User: The target is a bacterial toxin, and the site mixes greasy side chains with acidic and basic ones. How can an antibody Fv cover the nonpolar parts while accommodating the charges beside them?

Target sequence: MKTIVWDNEKNLKLKAERGVSFEDVLFHIMRGDILDLLGHPGKKHKHQQLMVVRINDYAYLVPFVETENEILLKTIIPSRKATKNYLSEDE

Starting Fv: VH: QVQLQQSGPRLVRPSQTLSLTCAISGDSVTGKVLRWNWIRQSPSRGLEWLGYTRYTSEWQNDYAVSVKSRITVNPDTSRNQFTLQLNSVTPEDTALYYCARRRIGMSFYYWGQGTLVTVSS VL: QSALTQPASVSGSPGQSITISCTGTSSVIVYMNFLSWYQQHPDKAPKVLLYYVNKRPSGVSSRFSGSKSGNTASLTISGLQAEDQADYHCSSWASSSGYVFGGGTKLTVL

Predicted structure:
């Protein structure tokens, strides 16, 4: 199993400023709340991938970098656009 | 209601470009959470995902490593369709080709009818 | 050396339950939560049976169920019927390869 890791100081900052944590992300990943994977987060970060994660009826964008042994979570971005696009309808 | 209709040649000679079209009805190729995929199936390799195109603020593509050097998936918004181009084909590219839409949930709910493409001289 | 390995074939009699396995070969355990199952009858496109390991789309019989333990996902078909005779494919995301399918399992109903 790959290890999911993060920067502890970034995590504390996210808890304080946004009320979410990488522990929240990990919990929801393990429960199958990943809604999508995006392969191209942008030219400046072309080696990062992006998870769309459902947390408490809201969608969050979680940039990450994957190596052979680890998945490094970079940040957690609440997204109204992703919430509208991913949580407003099912097939 | 959503339908994917495939078209294109069924015989392609080695070294040429394989070109297939997938026409979309009941949906838009510019749908923001949608990915427009090509998948092929052969006895030797089973189902094989090739790649997709998607629209956000611009068109983005992602391709399987095995074909990345030879593949292009192009949208056509005016005709509400997308195409597969696979360059420099060999007999190993003989397969049943499908277009498919992926939406929320990471699964392919809608598939085209399939096009069997033979690469032979 | 596929990232997802399935048995080549399984068989069962009408009314029985059967299980088809799908095993990740490396560091795909996080991505195994994306695991989907498709049923494919001859000359037809695959049809999704399960996504996110165990969720059924509308219209799929409750006879189809899924589970996961570690790197292995399982599709269970209870109350086997003649029309269940088909190929079954698992799929998931593999970081080094993109989206991948298992090799497929041919189910024969005897």
């Amino acid at each position: 199993m790959k290890t999911i890791v993060w920067d502890n100081e970034k995590n504390l900052k996210l808890k304080a400023e946004r009320g979410v944590s990488f522990e929240d992300v990990l919990f929801h990943i393990m429960r199958g709340d990943i809604l999508d994977l995006l392969g191209h987060p942008g030219k400046k970060h072309k080696h990062q991938q992006l998870m769309v994660v459902r947390i408490n009826d809201y969608a969050y964008l979680v940039p990450f970098v994957e190596t052979e042994n680890e998945i490094l979570l970079k940040t957690i971005i609440p997204s109204r656009k992703a919430t509208k696009n991913y949580l407003s309808e099912d097939e | 209601q959503v339908q994917l209709q495939q078209s294109g040649p069924r015989l392609v000679r080695p070294s040429q470009t394989l070109s297939l079209t997938c026409a979309i009805s009941g949906d838009s190729v510019t749908g923001k959470v949608l990915r427009w995929n090509w998948i092929r199936q052969s006895p030797s390799r089973g189902l094989e995902w090739l790649g997709y195109t998607r629209y956000t603020s611009e068109w983005q593509n992602d391709y399987a490593v095995s074909v990345k050097s030879r593949i292009t998936v192009n949208p056509d918004t005016s005709r509400n369709q997308f195409t597969l181009q696979l360059n420099s084909v060999t007999p190993e590219d003989t397969a049943l080709y499908y277009c498919a839409r992926r939406r929320i949930g990471m699964s392919f709910y809608y598939w085209g009818q399939g096009t069997l493409v033979t690469v032979s001289s | 050396q596929s990232a997802l390995t399935q048995p080549a074939s399984v068989s069962g009699s009408p009314g029985q339950s059967i299980t088809i396995s799908c095993t990740g070969t490396s560091s795909v355990i996080v991505y195994m939560n994306f695991l989907s199952w498709y049923q494919q009858h001859p000359d037809k496109a695959p049809k999704v049976l399960l996504y996110y390991v165990n969720k059924r789309p509308s219209g799929v019989s409750s006879r189809f169920s899924g589970s996961k333990s570690g790197n292995t996902a399982s599709l269970t078909i209870s109350g086997l019927q003649a029309e269940d005779q088909a190929d079954y494919h698992c799929s998931s995301w593999a970081s080094s390869s993109g989206y991948v399918f298992g090799g497929g399992t041919k189910l024969t109903v005897l």

Model: It has to repay the cost of stripping water from polar groups, and each mutant can shift that balance. All structures and binding outcomes here are computed predictions, and none comes from an experiment. Each mutant is compared with the parent sequence, meaning the best design so far. Residues are numbered sequentially along each chain, without an antibody numbering scheme.

User: What is the net effect of light-chain V28D on binding?

Model: A predicted net loss. The mutation replaces a small nonpolar side chain in CDR-L1 with a carboxylate. Neither version has a reliably modelled position on the toxin, so no contact explains the loss.

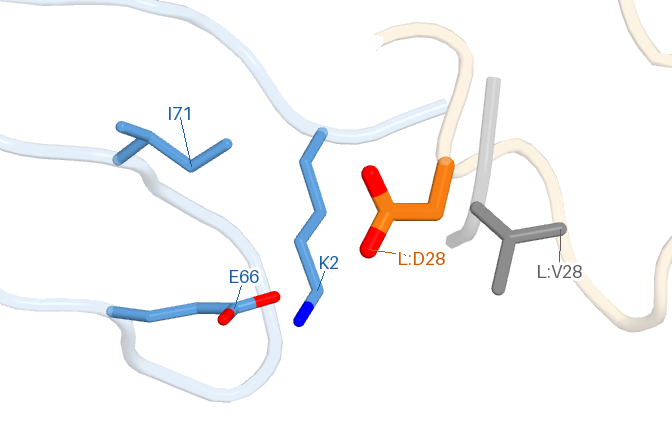
Light-chain V28D, with the old side chain in gray, the new one in orange, and target Lys2, Glu66 and Ile71 in blue. Each close-up shows one of several predicted models, with close polar atoms joined by dashes; a bond that most other predictions lack is treated as absent in the text.

User: Is light-chain Y31L a stronger binder, a weaker binder, or no different?

Model: A weaker binder, by prediction. Leucine keeps this CDR-L1 position hydrophobic but gives up the aromatic ring and hydroxyl. Either could matter, though both complexes are too uncertain to tell.

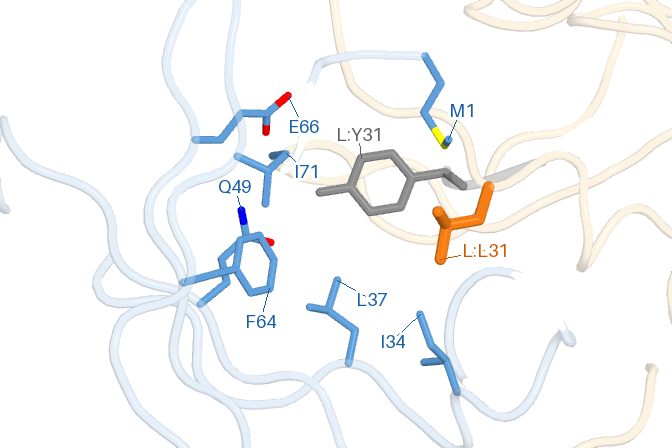
Light-chain Y31L, with target residues including Ile34, Leu37 and Glu66.

User: Give me a call on light-chain V30I: keep, cut, or indifferent?

Model: Indifferent; predicted binding is about flat, so valine stays. Isoleucine adds one carbon to a branched CDR-L1 side chain. That similarity may be why it is tolerated, but there is no dependable geometry to check.

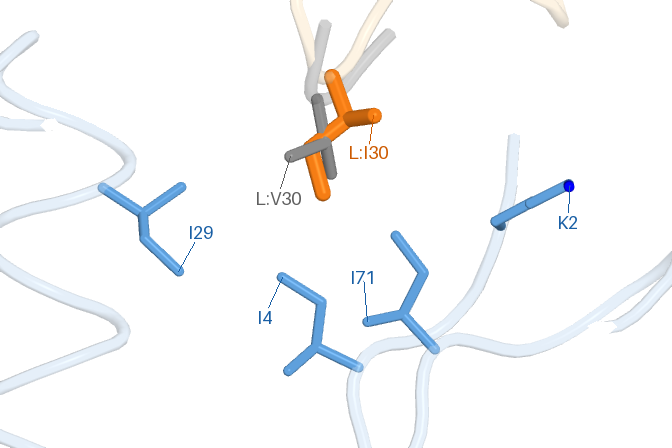
Light-chain V30I, with target Lys2, Ile4, Ile29 and Ile71.

User: Is light-chain V30R affinity-enhancing, affinity-reducing, or neutral?

Model: It is predicted to reduce affinity. Arginine is long and charged, so the contrast with isoleucine suggests that this position prefers a compact nonpolar group. The binding arrangement remains unresolved.

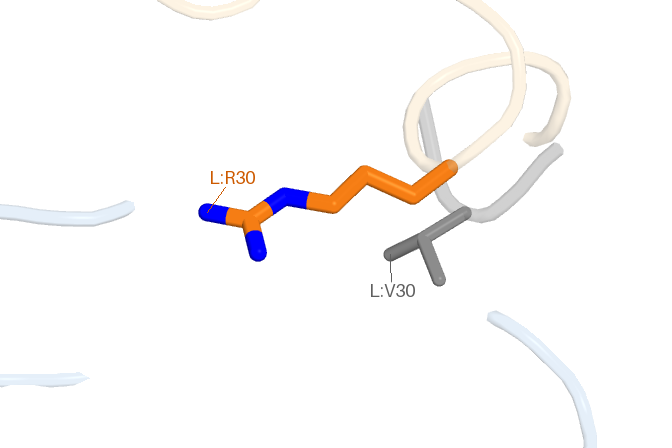
Light-chain V30R, with the old binder laid onto the new pose and no target residue near enough to draw.

User: Does heavy-chain M106K improve binding?

Model: No, modelled binding worsens. A flexible, nonpolar side chain in CDR-H3 becomes a positively charged one. Lysine costs more to remove from water, a possible reason that these uncertain structures cannot confirm.

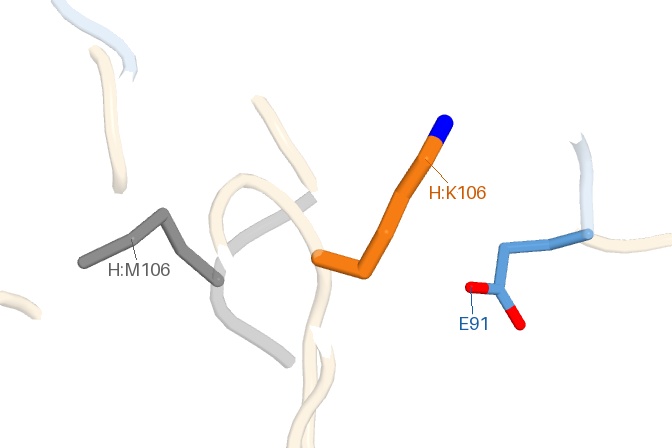
Heavy-chain M106K and target Glu91, with the old binder superimposed on the new pose.

User: What does light-chain N33D do to binding overall?

Model: It gives a computed net loss. Aspartate keeps roughly the shape of this CDR-L1 asparagine but trades its hydrogen-bond donor for a negative charge. Neither complex is defined well enough to show which change matters.

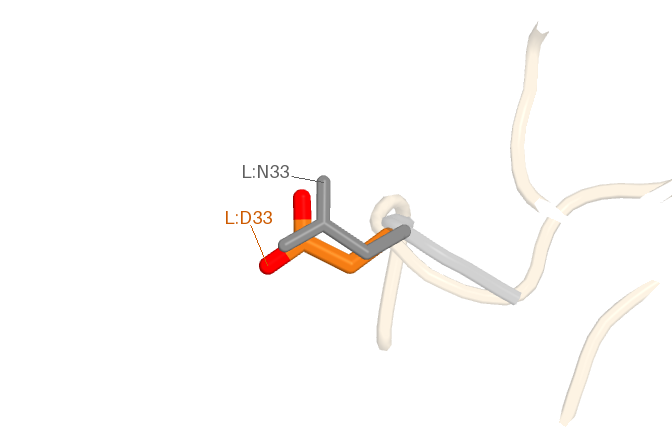
Light-chain N33D, with the old binder laid onto the new pose and no target residue within drawing range.

User: Sort light-chain Y31F: stronger, weaker, or no change?

Model: Weaker, in the prediction. Phenylalanine keeps the ring and removes only the hydroxyl. Since leucine also loses ground, the hydroxyl probably contributes, although these structures cannot reliably identify a partner for it.

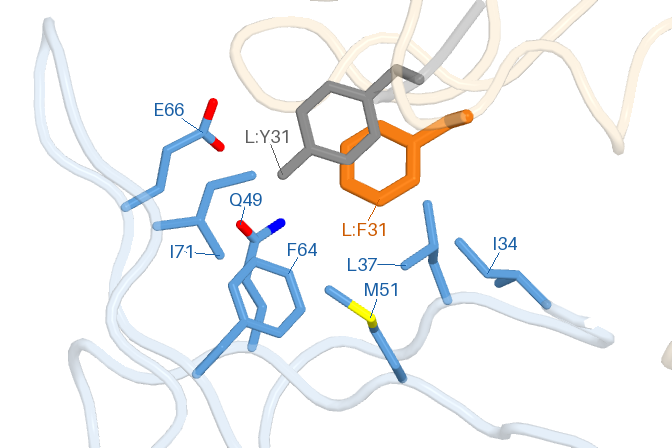
Light-chain Y31F, with target residues including Ile34, Leu37, Phe64 and Glu66.

User: Keep, cut, or indifferent on heavy-chain Y109G?

Model: Cut; binding is expected to worsen. Glycine removes a large aromatic side chain from CDR-H3 and frees the backbone. That might loosen the loop, but there are no trustworthy contacts to explain the result.

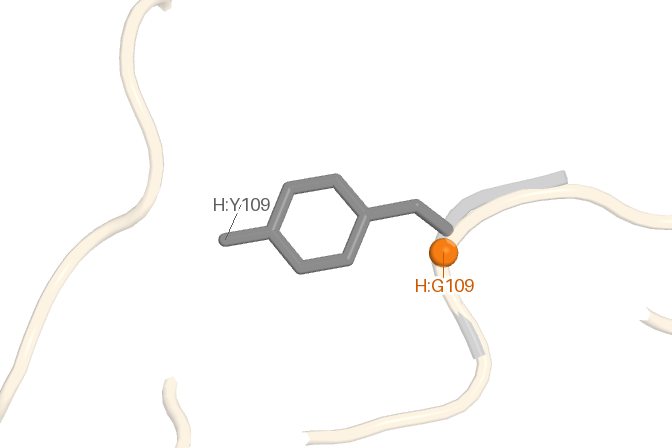
Heavy-chain Y109G, with the old binder superimposed on the new pose and no target residue close enough to show.

User: How would you classify the affinity effect of light-chain S95I?

Model: Affinity-reducing, as computed. A small hydroxyl-bearing residue in CDR-L3 becomes bulky and nonpolar. Crowding or lost hydrogen bonding is plausible, though the placement on the toxin is uncertain for both. The starting Fv is still the parent sequence.

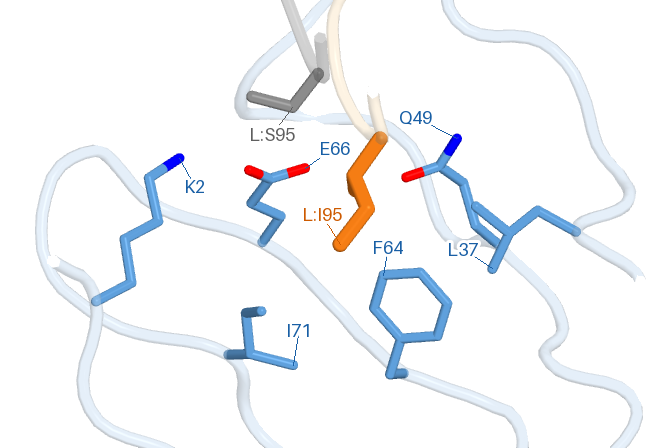
Light-chain S95I, with target residues including Lys2, Leu37 and Glu66.

User: Does heavy-chain K32D improve binding?

Model: Yes, predicted binding improves, and the mutation enters the parent sequence. With lysine at this CDR-H1 position, the Fv has no reliable placement. With aspartate, it settles into an arrangement with a salt bridge to Lys81 on a target helix. The likely explanation is that reversing the charge turns repulsion into attraction.

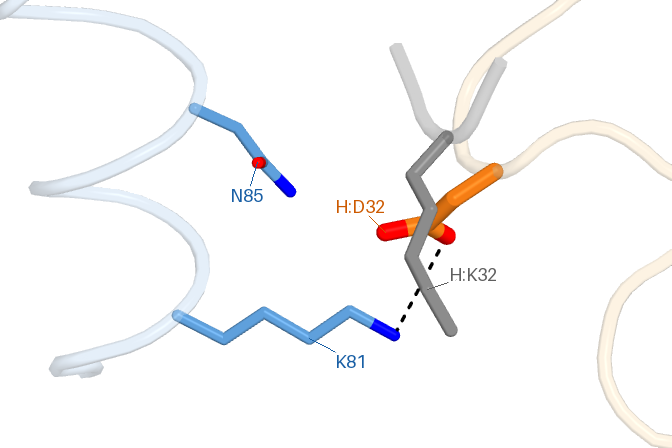
Heavy-chain K32D, with target Lys81 and Asn85.

User: What is the net effect of heavy-chain M106R?

Model: A large predicted loss of binding. In the parent sequence, heavy-chain Met106 rests against target Leu37; with arginine, the complex is no longer well defined. Lysine and arginine both fare worse here, suggesting that a positive charge is a poor substitute for nonpolar contact. Methionine stays.

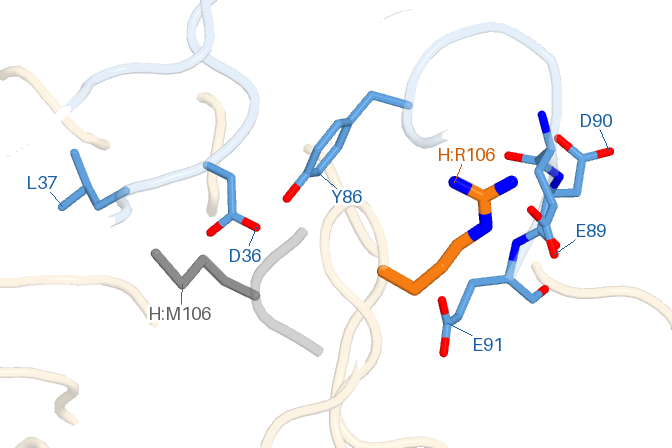
Heavy-chain M106R laid onto the earlier design's pose, with target residues including Asp36, Leu37 and Tyr86.

User: On this parent sequence, is light-chain V28D stronger, weaker, or unchanged?

Model: Far stronger, by prediction, and it is carried forward. Valine has no consistent target contact, while aspartate lies near target Glu66, a like-charge pairing that cannot explain the gain.

The changes around it are more suggestive. Light-chain Ser26 gains a backbone-to-backbone hydrogen bond with target Met1, light-chain Ser27 meets target Lys2, and light-chain Val30 trades target Ile71 for target Ile29. Light-chain Ser95 loses its hydrogen bond to target Glu66. The benefit may therefore come from reseating CDR-L1. The same mutation is unfavorable without heavy-chain K32D, so its effect depends on the background.

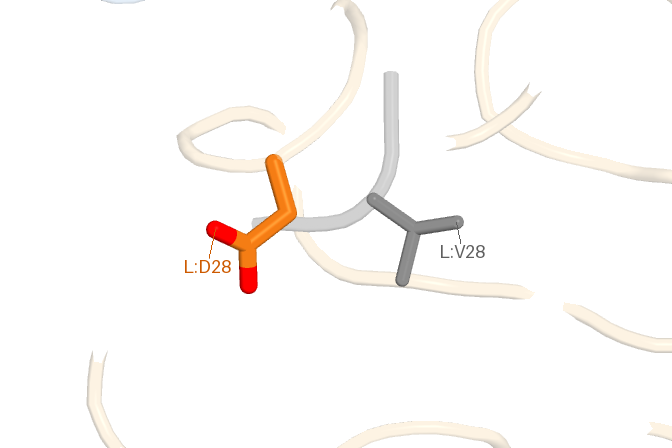
Light-chain V28D, with no target residue near enough to draw.

User: What is your call on light-chain S26V?

Model: Cut; modelled binding is much worse. The backbone hydrogen bond to target Met1 disappears, valine finds no lasting contact, and light-chain Tyr31 loses its packing against target Ile34. A side chain can influence a backbone bond, and valine's branching may disfavor the CDR-L1 shape that forms this one.

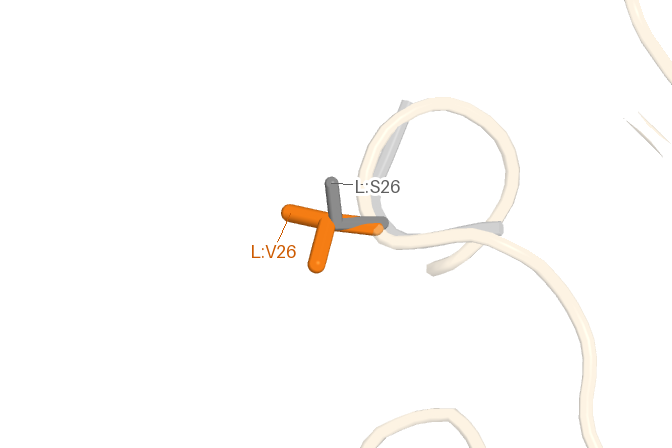
Light-chain S26V, with the old binder laid onto the new pose and no target residue within drawing range.

User: Does heavy-chain R103K enhance affinity, reduce it, or leave it alone?

Model: It sharply reduces predicted affinity. This CDR-H3 arginine forms a salt bridge with target Glu89 and lies against target Glu91, whereas lysine only grazes Glu91. Both are positive, so arginine's reach and broad guanidinium group probably matter beyond charge alone.

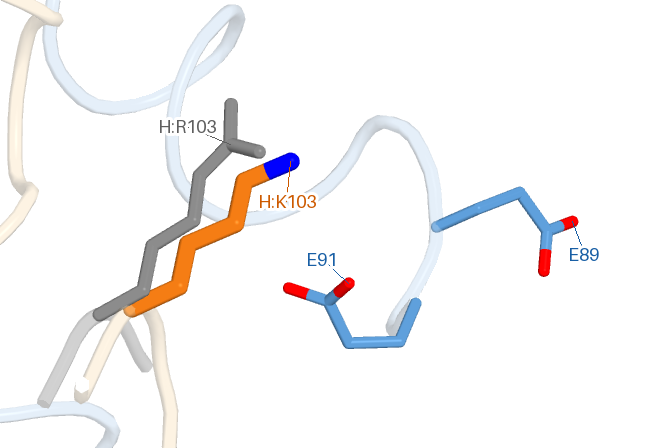
Heavy-chain R103K, with target Glu89 and Glu91.

User: Does light-chain S26F improve binding?

Model: No, computed binding is far worse. Serine's backbone bonds to target Met1, but with phenylalanine the Fv cannot be placed reliably. Together with valine, this suggests that the loop accommodates larger nonpolar residues poorly here. Serine stays.

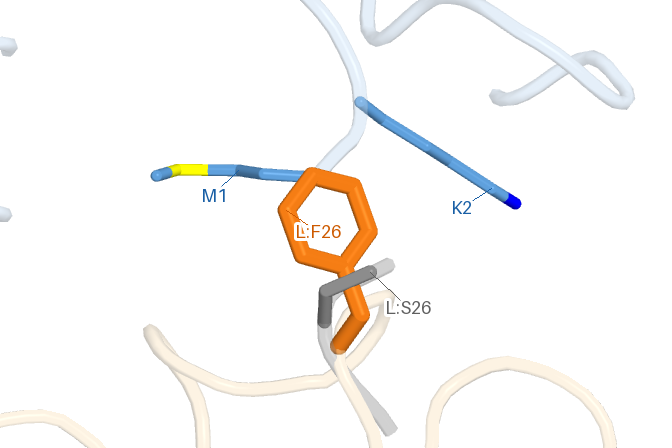
Light-chain S26F, with target Met1 and Lys2.

User: What is the net effect of light-chain F34L?

Model: A predicted net gain in binding, and the mutation is kept. This CDR-L1 phenylalanine lies across target Ile34, Leu35, Asp36 and Leu37. Leucine retains the nonpolar partners and drops the contact with the aspartate. Heavy-chain Ile104 also gains contact with target Asn85, and light-chain Val30 with target Ile34. The smaller side chain may let the surrounding loops fit more closely.

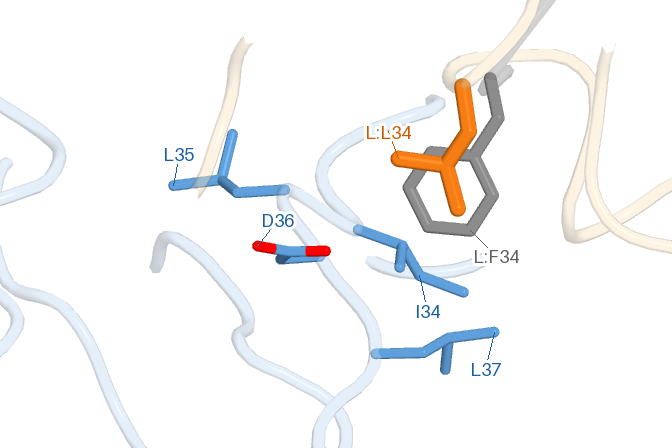
Light-chain F34L, with target Ile34, Leu35, Asp36 and Leu37.

User: Which design is best overall?

Model: The Fv carrying heavy-chain K32D with light-chain V28D and F34L. It is predicted to bind far better than the start, and its interface is modelled with confidence.

Final Fv: VH: QVQLQQSGPRLVRPSQTLSLTCAISGDSVTGDVLRWNWIRQSPSRGLEWLGYTRYTSEWQNDYAVSVKSRITVNPDTSRNQFTLQLNSVTPEDTALYYCARRRIGMSFYYWGQGTLVTVSS VL: QSALTQPASVSGSPGQSITISCTGTSSDIVYMNLLSWYQQHPDKAPKVLLYYVNKRPSGVSSRFSGSKSGNTASLTISGLQAEDQADYHCSSWASSSGYVFGGGTKLTVL

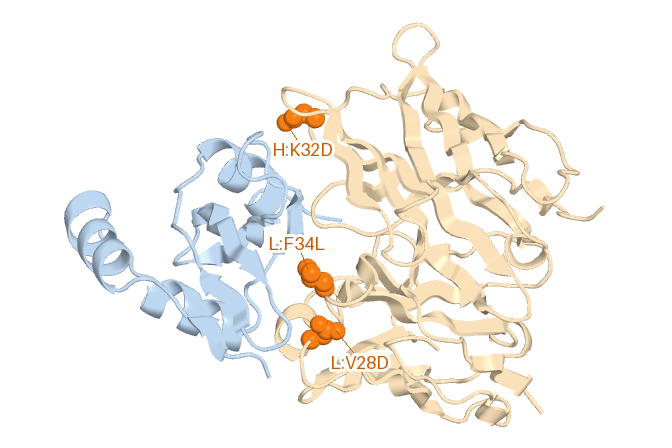
The whole final complex, with the target in pale blue, the binder in pale orange, and side chains that differ from the start as orange spheres.

User: What does this target want from a binder?

Model: The predictions favor nonpolar cover over target Ile34, Leu35 and Leu37, supplied by light-chain Val30, Tyr31, Leu34, Tyr52 and Trp93. In the light chain, leucine suits position 34 better than phenylalanine, and position 30 accepts valine or isoleucine in the starting background. Position 31 prefers tyrosine, which hydrogen-bonds to target Glu66 in the final model.

They also favor complementary charges: heavy-chain Asp32 for target Lys81, and heavy-chain Arg35 for target Asp36. Arginine is preferred to lysine at heavy-chain 103, although its salt bridge to target Glu89 is not among the final model's contacts.

Hydrogen bonds to the target backbone complete the fit, with light-chain Ser26 reaching target Met1, light-chain Asn33 reaching target Gly32 and Ile34, and light-chain Tyr52 reaching target Leu35. Light-chain Ser95 adds a hydrogen bond to target Lys2. Light-chain Asp28 is favored only once heavy-chain Asp32 is present, apparently through its neighbors.

The predictions argue against larger nonpolar residues at light-chain 26 and 95, positive charge at light-chain 30 or heavy-chain 106, aspartate at light-chain 33, and glycine at heavy-chain 109.